Nanobody design against pyridoxamine 5'-phosphate oxidase

The target is pyridoxamine 5'-phosphate oxidase from the Terrabacteria group.

Target sequence: MSGDLRDVLRALPGFPPSLPELSVEEAPEDPTVLFRRWLNDAIAEGSRQPHAFDLLTLRPDGAPVGRVLIVKEIDGRGVHFSTHESSRKGAHLAANPVASMLFFWRESGRSVRLTGTVDSLSDEESARDWEQRPNYDGAPNPDWRLYALAPTEAEFMQAREDRRHVRVEYLLGADGWSRGHVTTPAG

Starting nanobody (VHH), numbered sequentially along the chain: QVQLVESGGGLVQAGGSLRLSCAASGFIYSLTAMAWFRRAPGKEREFVAAIYLGAGLPFYTDSVKGRFTISRDHAKNTVSLQMNSLRPEDTAVYYCAAREVPSKVSNEEKYDYWGQGTRVTVSA

Here is the predicted structure of the unmutated complex.
């Protein structure tokens, strides 16, 4: 393909022609209900690595950085993930415990952003997570740490064939979860 | 099953301070929020303060804003209420409550678990 990357990119296939819907009026009051539903849909549709997400953290200088991790569990403390505590992302979280998770499911034209507070979980839970890995060889790893992100805001996006994409935003406040506003296409 | 145990109540003079604690035990990972409610003699129980456990976001009734601080300690599974500049009107039994589902923090009907209460008396 000589010459122009722009032409190559514009020729790429878009989302599948049959996309699911998101009704703003029927969206659950609790975004964790919607998140679980969309994750389960991605699993049922055979999405590759449907539990993978980009974890966005801040360096001490304020620069945003990301890397792909996988969801380990969801409970009242939030969405769990694990990594090495001594890693750069572990240090970023220790210094500033605010992060975002970004999910993108191409087959359904869906994305979710969860933003909130991250806490490290106990040594016992972290060790159990390490032991449950498929490639566990019997050796402990005290640097392995389970974390939970507790969302304070969430954004759900459903792509549409007519490109009038639907966004639902949630904000946690005194009245529980409220929808902040329905957004317009792009961005 | 979740159990809540309050401590820290007592007698204090107006203008003084007390710190209440609520220890949660049992299956606590299902909890999303904890709160303090109080019942003054002859009155109905009323909302004082709440905190979302994961996010650490606090909320207060108007009469205690600036005087009371709710905080959480994940290591000990406790929530504390630091009460400063106490007034005789703060005299009440203080109850710790916890719940699993986010909703209006001041709605006591949405709290699933309750402690037995701890008495706070503020003398003039």

Every structure and every effect on binding here is a model's prediction, not a measurement.

Trial 1 makes I28T+Y52R in the starting design, the first baseline. This variant is predicted to bind far less tightly. In the baseline, binder I28 in CDR1 has no steady target contact, while Y52 in CDR2 rests against target L172 and hydrogen-bonds to the backbone of target G173 and G176. The variant cannot be placed reliably, so its contacts are unknown and neither mutation can be singled out.

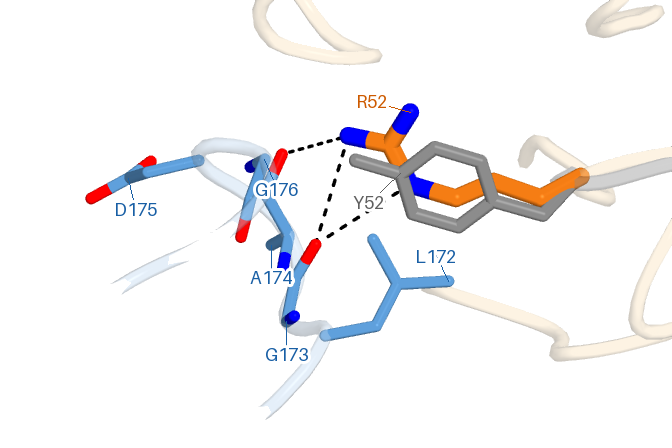
Binder Y52R beside target L172 through G176, with the old side chain gray, the new one orange and target residues blue. In every panel, a dashed line is a polar contact in that particular model; the text counts only contacts that most of the models share.

Trial 2 pairs Y52R with S103G, and the predicted complex weakens greatly. Binder S103 in CDR3 only grazes target A174, D175 and G176, and the variant has no dependable pose. Y52R is common to both trials so far, which suggests that it is poorly tolerated in these sequences, although glycine could also loosen CDR3.

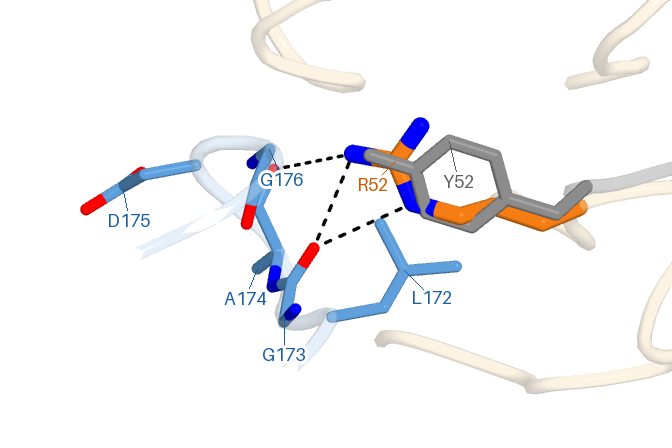
Binder Y52R with target L172, G173, A174, D175 and G176.

Trial 3 makes P102V+K104S in CDR3. Per the model, this probably leaves recognition of the target about the same. Binder V102 keeps the proline's contact with target W177 and adds G176, while binder S104 lies against target D175 as the lysine does. The lysine's positive charge therefore seems dispensable, even beside an aspartate. The baseline is unchanged.

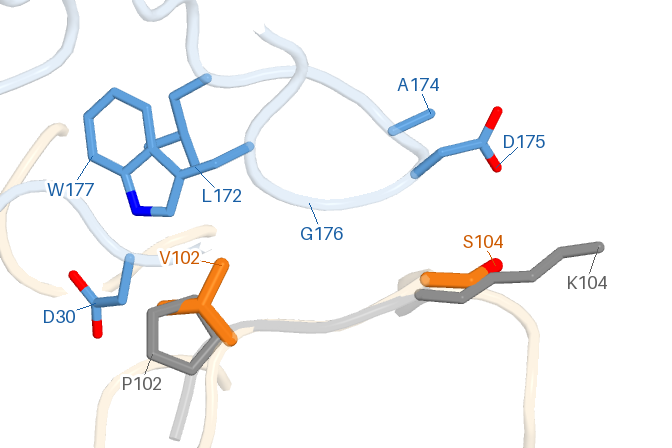
Binder P102V+K104S with target residues including D175, G176 and W177.

In trial 4, the Y29D+Y52W variant is expected to bind much less tightly than the baseline. Binder Y29 in CDR1 ordinarily contacts target R77 and E125 and shares a backbone hydrogen bond with target G76. Aspartate would remove the ring and bring negative charge near E125, while tryptophan at binder position 52 adds bulk and lacks the tyrosine hydroxyl. Either could matter, but the modelled placement is too uncertain to tell.

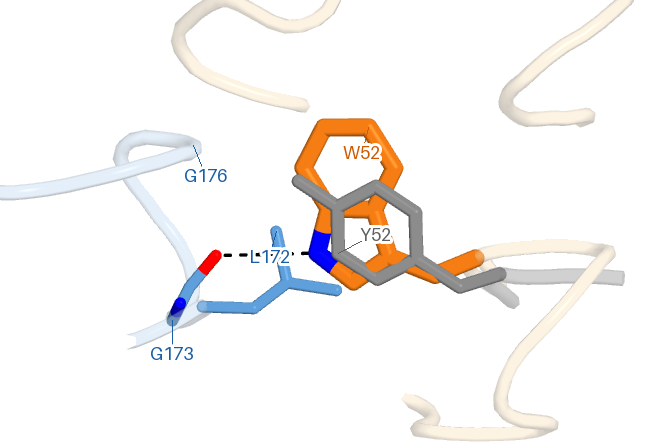
Binder Y52W next to target L172, G173 and G176.

Trial 5 introduces G54V+V105F, and the computed complex weakens. Binder G54 in CDR2 skims target T117, D119 and A150, whereas V54 presses on target R77. In CDR3, F105 retains the valine's packing and backbone hydrogen bond with target A174. Binder L57 gains target T152 and L172, but binder Y29 loses R77 and binder P102 loses W177. One reading is that V54 crowds Y29 away from the target arginine.

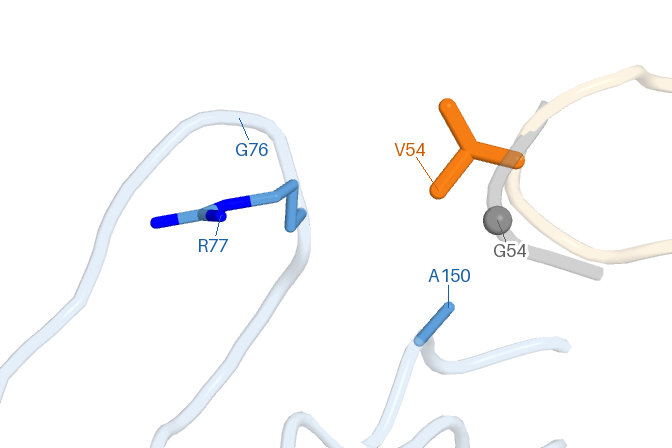
Binder G54V near target G76, R77 and A150.

Trial 6 makes L53V+G54A in CDR2, which the model suggests enhances recognition. Binder position 53 has no steady target contact before or after, and A54 only brushes target G76, R77, D119 and A150. Binder L57 gains packing against target L172, while binder P102 loses target W177. These contacts do not clearly explain the gain, which may reflect a subtle reshaping of CDR2. Both mutations enter the baseline.

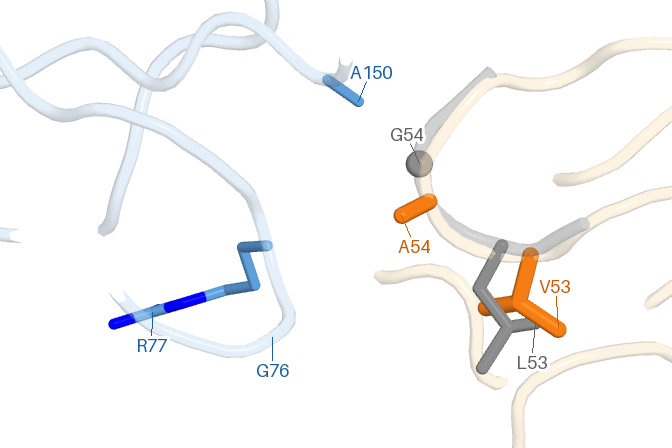
Binder L53V+G54A with target G76, R77 and A150.

In trial 7, the Y52W+K104P variant is predicted to bind far more weakly than the new baseline, and finds no reliable pose. The mutations affect binder Y52, which holds target L172, G173 and G176, and binder K104, which lies against target D175. Tryptophan may fit this site poorly, as trial 4 also suggests, but proline could equally distort the CDR3 backbone.

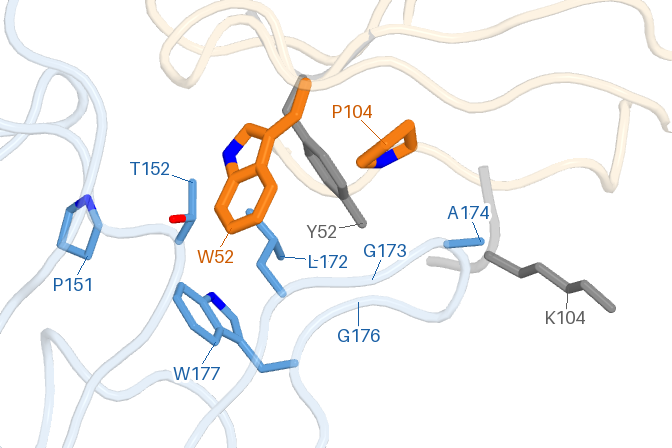
Binder Y52W+K104P laid onto the baseline pose, near target residues including L172, G173, G176 and W177.

Trial 8 combines F59L+K104I, and the modelled complex weakens sharply. In the baseline, binder F59 in CDR2 covers target G173 and A174, and binder K104 meets target D175. A flat ring plausibly suits the exposed backbone of a glycine and an alanine better than branched leucine does. The variant has no trustworthy structure to confirm this, and K104I may contribute.

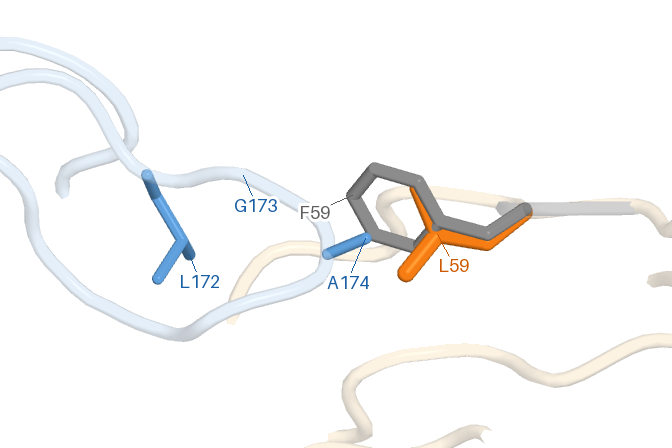
Binder F59L laid onto the baseline pose beside target L172, G173 and A174.

Trial 9 makes Y52V+K104H. Per the model, this probably impairs recognition severely, leaving no clear binding arrangement. Valine at binder position 52 is short and cannot form side-chain hydrogen bonds, so it is unlikely to replace the tyrosine's links to the backbone of target G173 and G176. The effect of histidine at the position facing target D175 cannot be separated out.

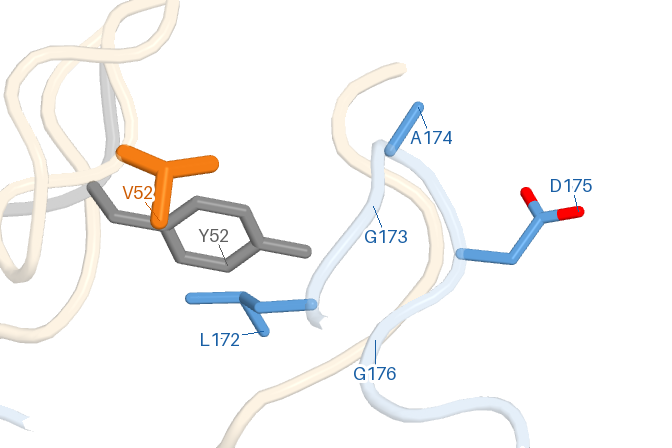
Binder Y52V alongside target L172 through G176.

In trial 10, the A54V+A55Y variant is computed to bind much less tightly than the baseline. Binder A54 lightly touches the target around R77 and A150, and binder A55 makes a backbone hydrogen bond to target T117. With the CDR2 backbone this close to the target, larger side chains may not fit, though the variant's own contacts remain unresolved.

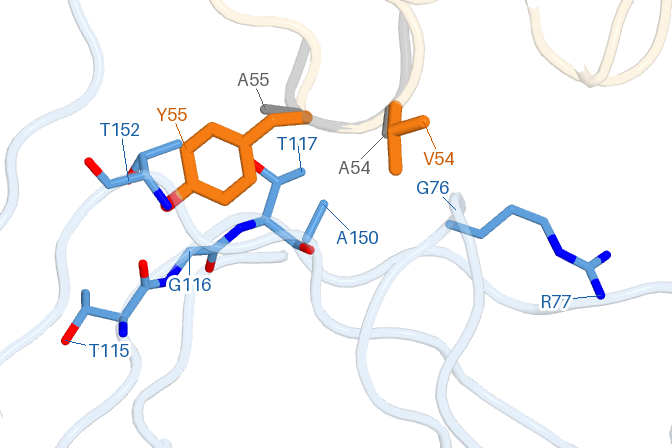
Binder A54V+A55Y laid onto the baseline pose, with target residues including R77, T117, A150 and T152.

Trial 11 puts A54Y+A55K at the same positions, and the predicted complex again weakens greatly. A large ring and a long charged chain replace the binder's two methyl groups near target R77 and T117, and no convincing pose results. Together with trials 5 and 10, this suggests limited room at binder position 54, although none of these trials changes it alone.

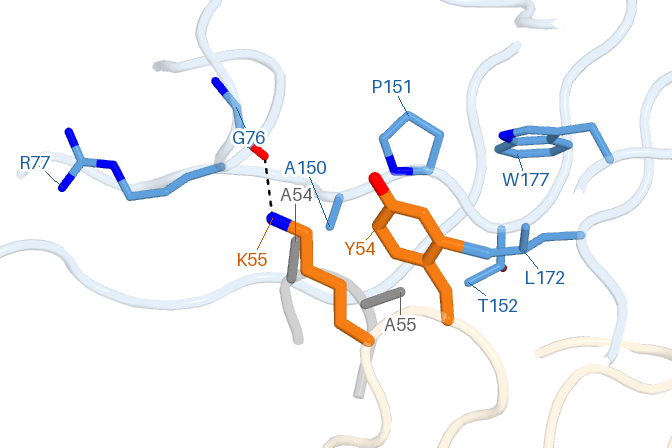
Binder A54Y+A55K with target residues including G76, R77, A150 and T152.

Trial 12 makes Y52R+R99Q, which according to the model probably enhances recognition. Binder R52 keeps the packing against target L172 and hydrogen-bonds to the backbone of G173 and A174, in place of G173 and G176. Arginine offers a long stem for packing and a tip suited to backbone carbonyls. Binder Y29 also gains a hydrogen bond to target R77, and binder L57 gains target T152. Position 99 in CDR3 makes no steady target contact in either form.

Given trials 1 and 2, R52 appears to depend on context. R99Q may offset its added positive charge, or L53V+G54A may position CDR2 to accommodate it. Both mutations join the baseline.

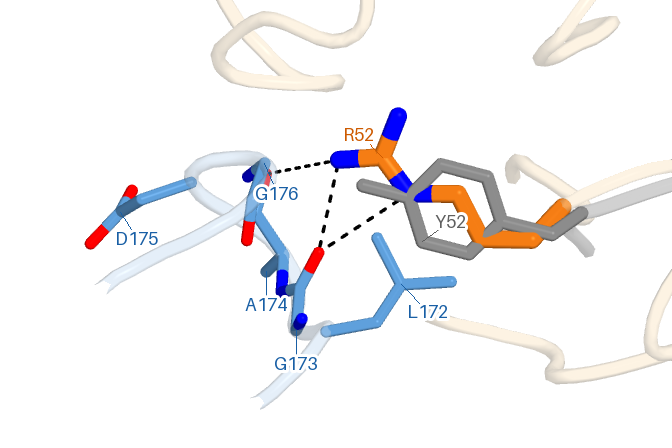
Binder Y52R with the target segment from L172 to G176.

In trial 13, the F59L+K104T variant is expected to bind far less tightly than this baseline, and its placement is uncertain. Before the change, binder K104 only grazes target A174 and D175, while binder F59 still covers target G173 and A174. Since trial 3 tolerates losing the lysine and both F59L variants fare badly, loss of the ring is the likelier cause.

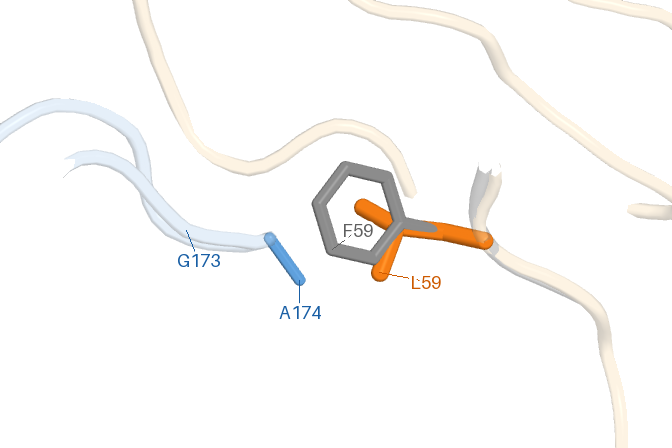
Binder F59L laid onto the baseline pose next to target G173 and A174.

Trial 14 introduces I28T+P102N, and the predicted complex strengthens. Binder P102, which touches target W177 again in this baseline, gives way to an asparagine that reaches both L172 and W177. Binder T28, like the isoleucine, has no steady target contact, but its neighbour Y29 gains packing against target G76. Removing proline may let CDR3 settle more closely, though either mutation could be responsible. Both are carried forward.

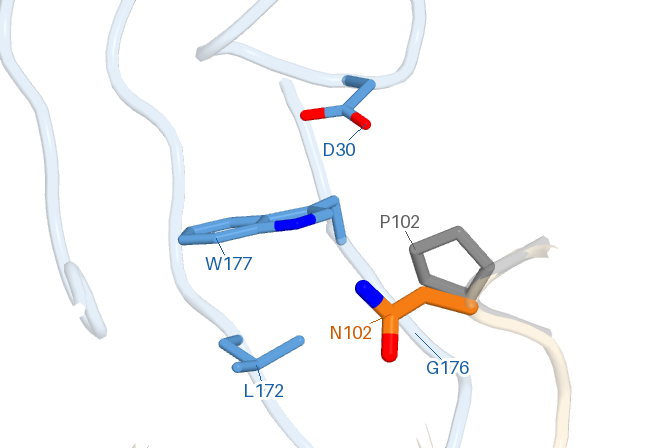
Binder P102N with target D30, L172, G176 and W177.

Trial 15 makes L57S+V105H. Per the model, recognition probably suffers badly, and no reliable pose emerges. In the baseline, binder L57 in CDR2 sits against target T152 and L172, and binder V105 meets target A174 through packing and a backbone hydrogen bond. Small, polar serine would likely give up the leucine's hydrophobic contact, and histidine may suit the target alanine less well than valine does.

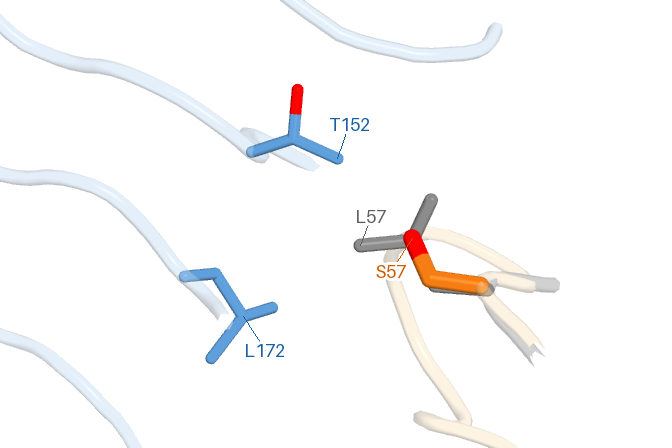
Binder L57S laid onto the baseline pose beside target T152 and L172.

The best design overall comes from trial 14 and carries I28T+Y52R+L53V+G54A+R99Q+P102N. It is predicted to bind far better than the starting design, and its interface is modelled with confidence.

Final sequence: QVQLVESGGGLVQAGGSLRLSCAASGFTYSLTAMAWFRRAPGKEREFVAAIRVAAGLPFYTDSVKGRFTISRDHAKNTVSLQMNSLRPEDTAVYYCAAQEVNSKVSNEEKYDYWGQGTRVTVSA

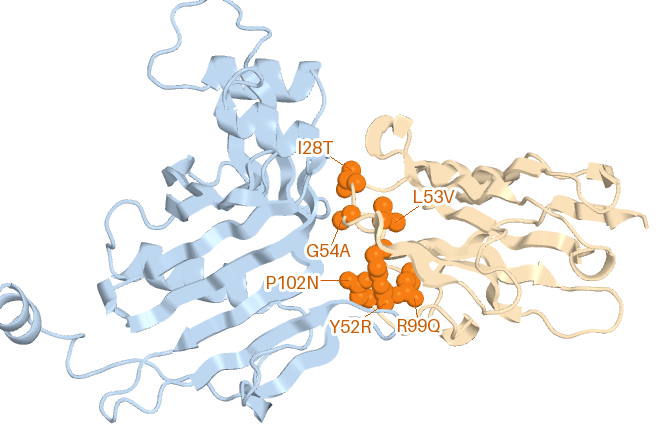
The whole final complex, with the target pale blue, the binder pale orange and side chains that differ from the start as orange spheres.

The predictions favor a binder that surrounds the target segment from L172 to W177. Binder position 52 appears to need a side chain that both packs against target L172 and hydrogen-bonds to the adjoining loop backbone: tyrosine, or arginine in the company of V53, A54 and Q99. Around it, the favored design has a hydrophobic L57 on target T152 and L172, an aromatic F59 over target G173 and A174, N102 against target L172 and W177, and a nonpolar V105 at target A174. Binder K104 touches target D175 but seems not to need its charge.

On the neighbouring surface, the predictions favor keeping binder Y29 on target G76 and R77, with small residues at binder positions 54 and 55 beside target R77 and T117. Binder framework residues R72 and H74 supply a salt bridge and a hydrogen bond, respectively, to target D119, though neither is varied. The changes to avoid in the binder are bulk at 54 and 55, tryptophan or valine at 52, leucine at 59, and possibly aspartate at 29 or polar residues at 57 and 105. Because every trial changes two residues, each of these preferences is an inference.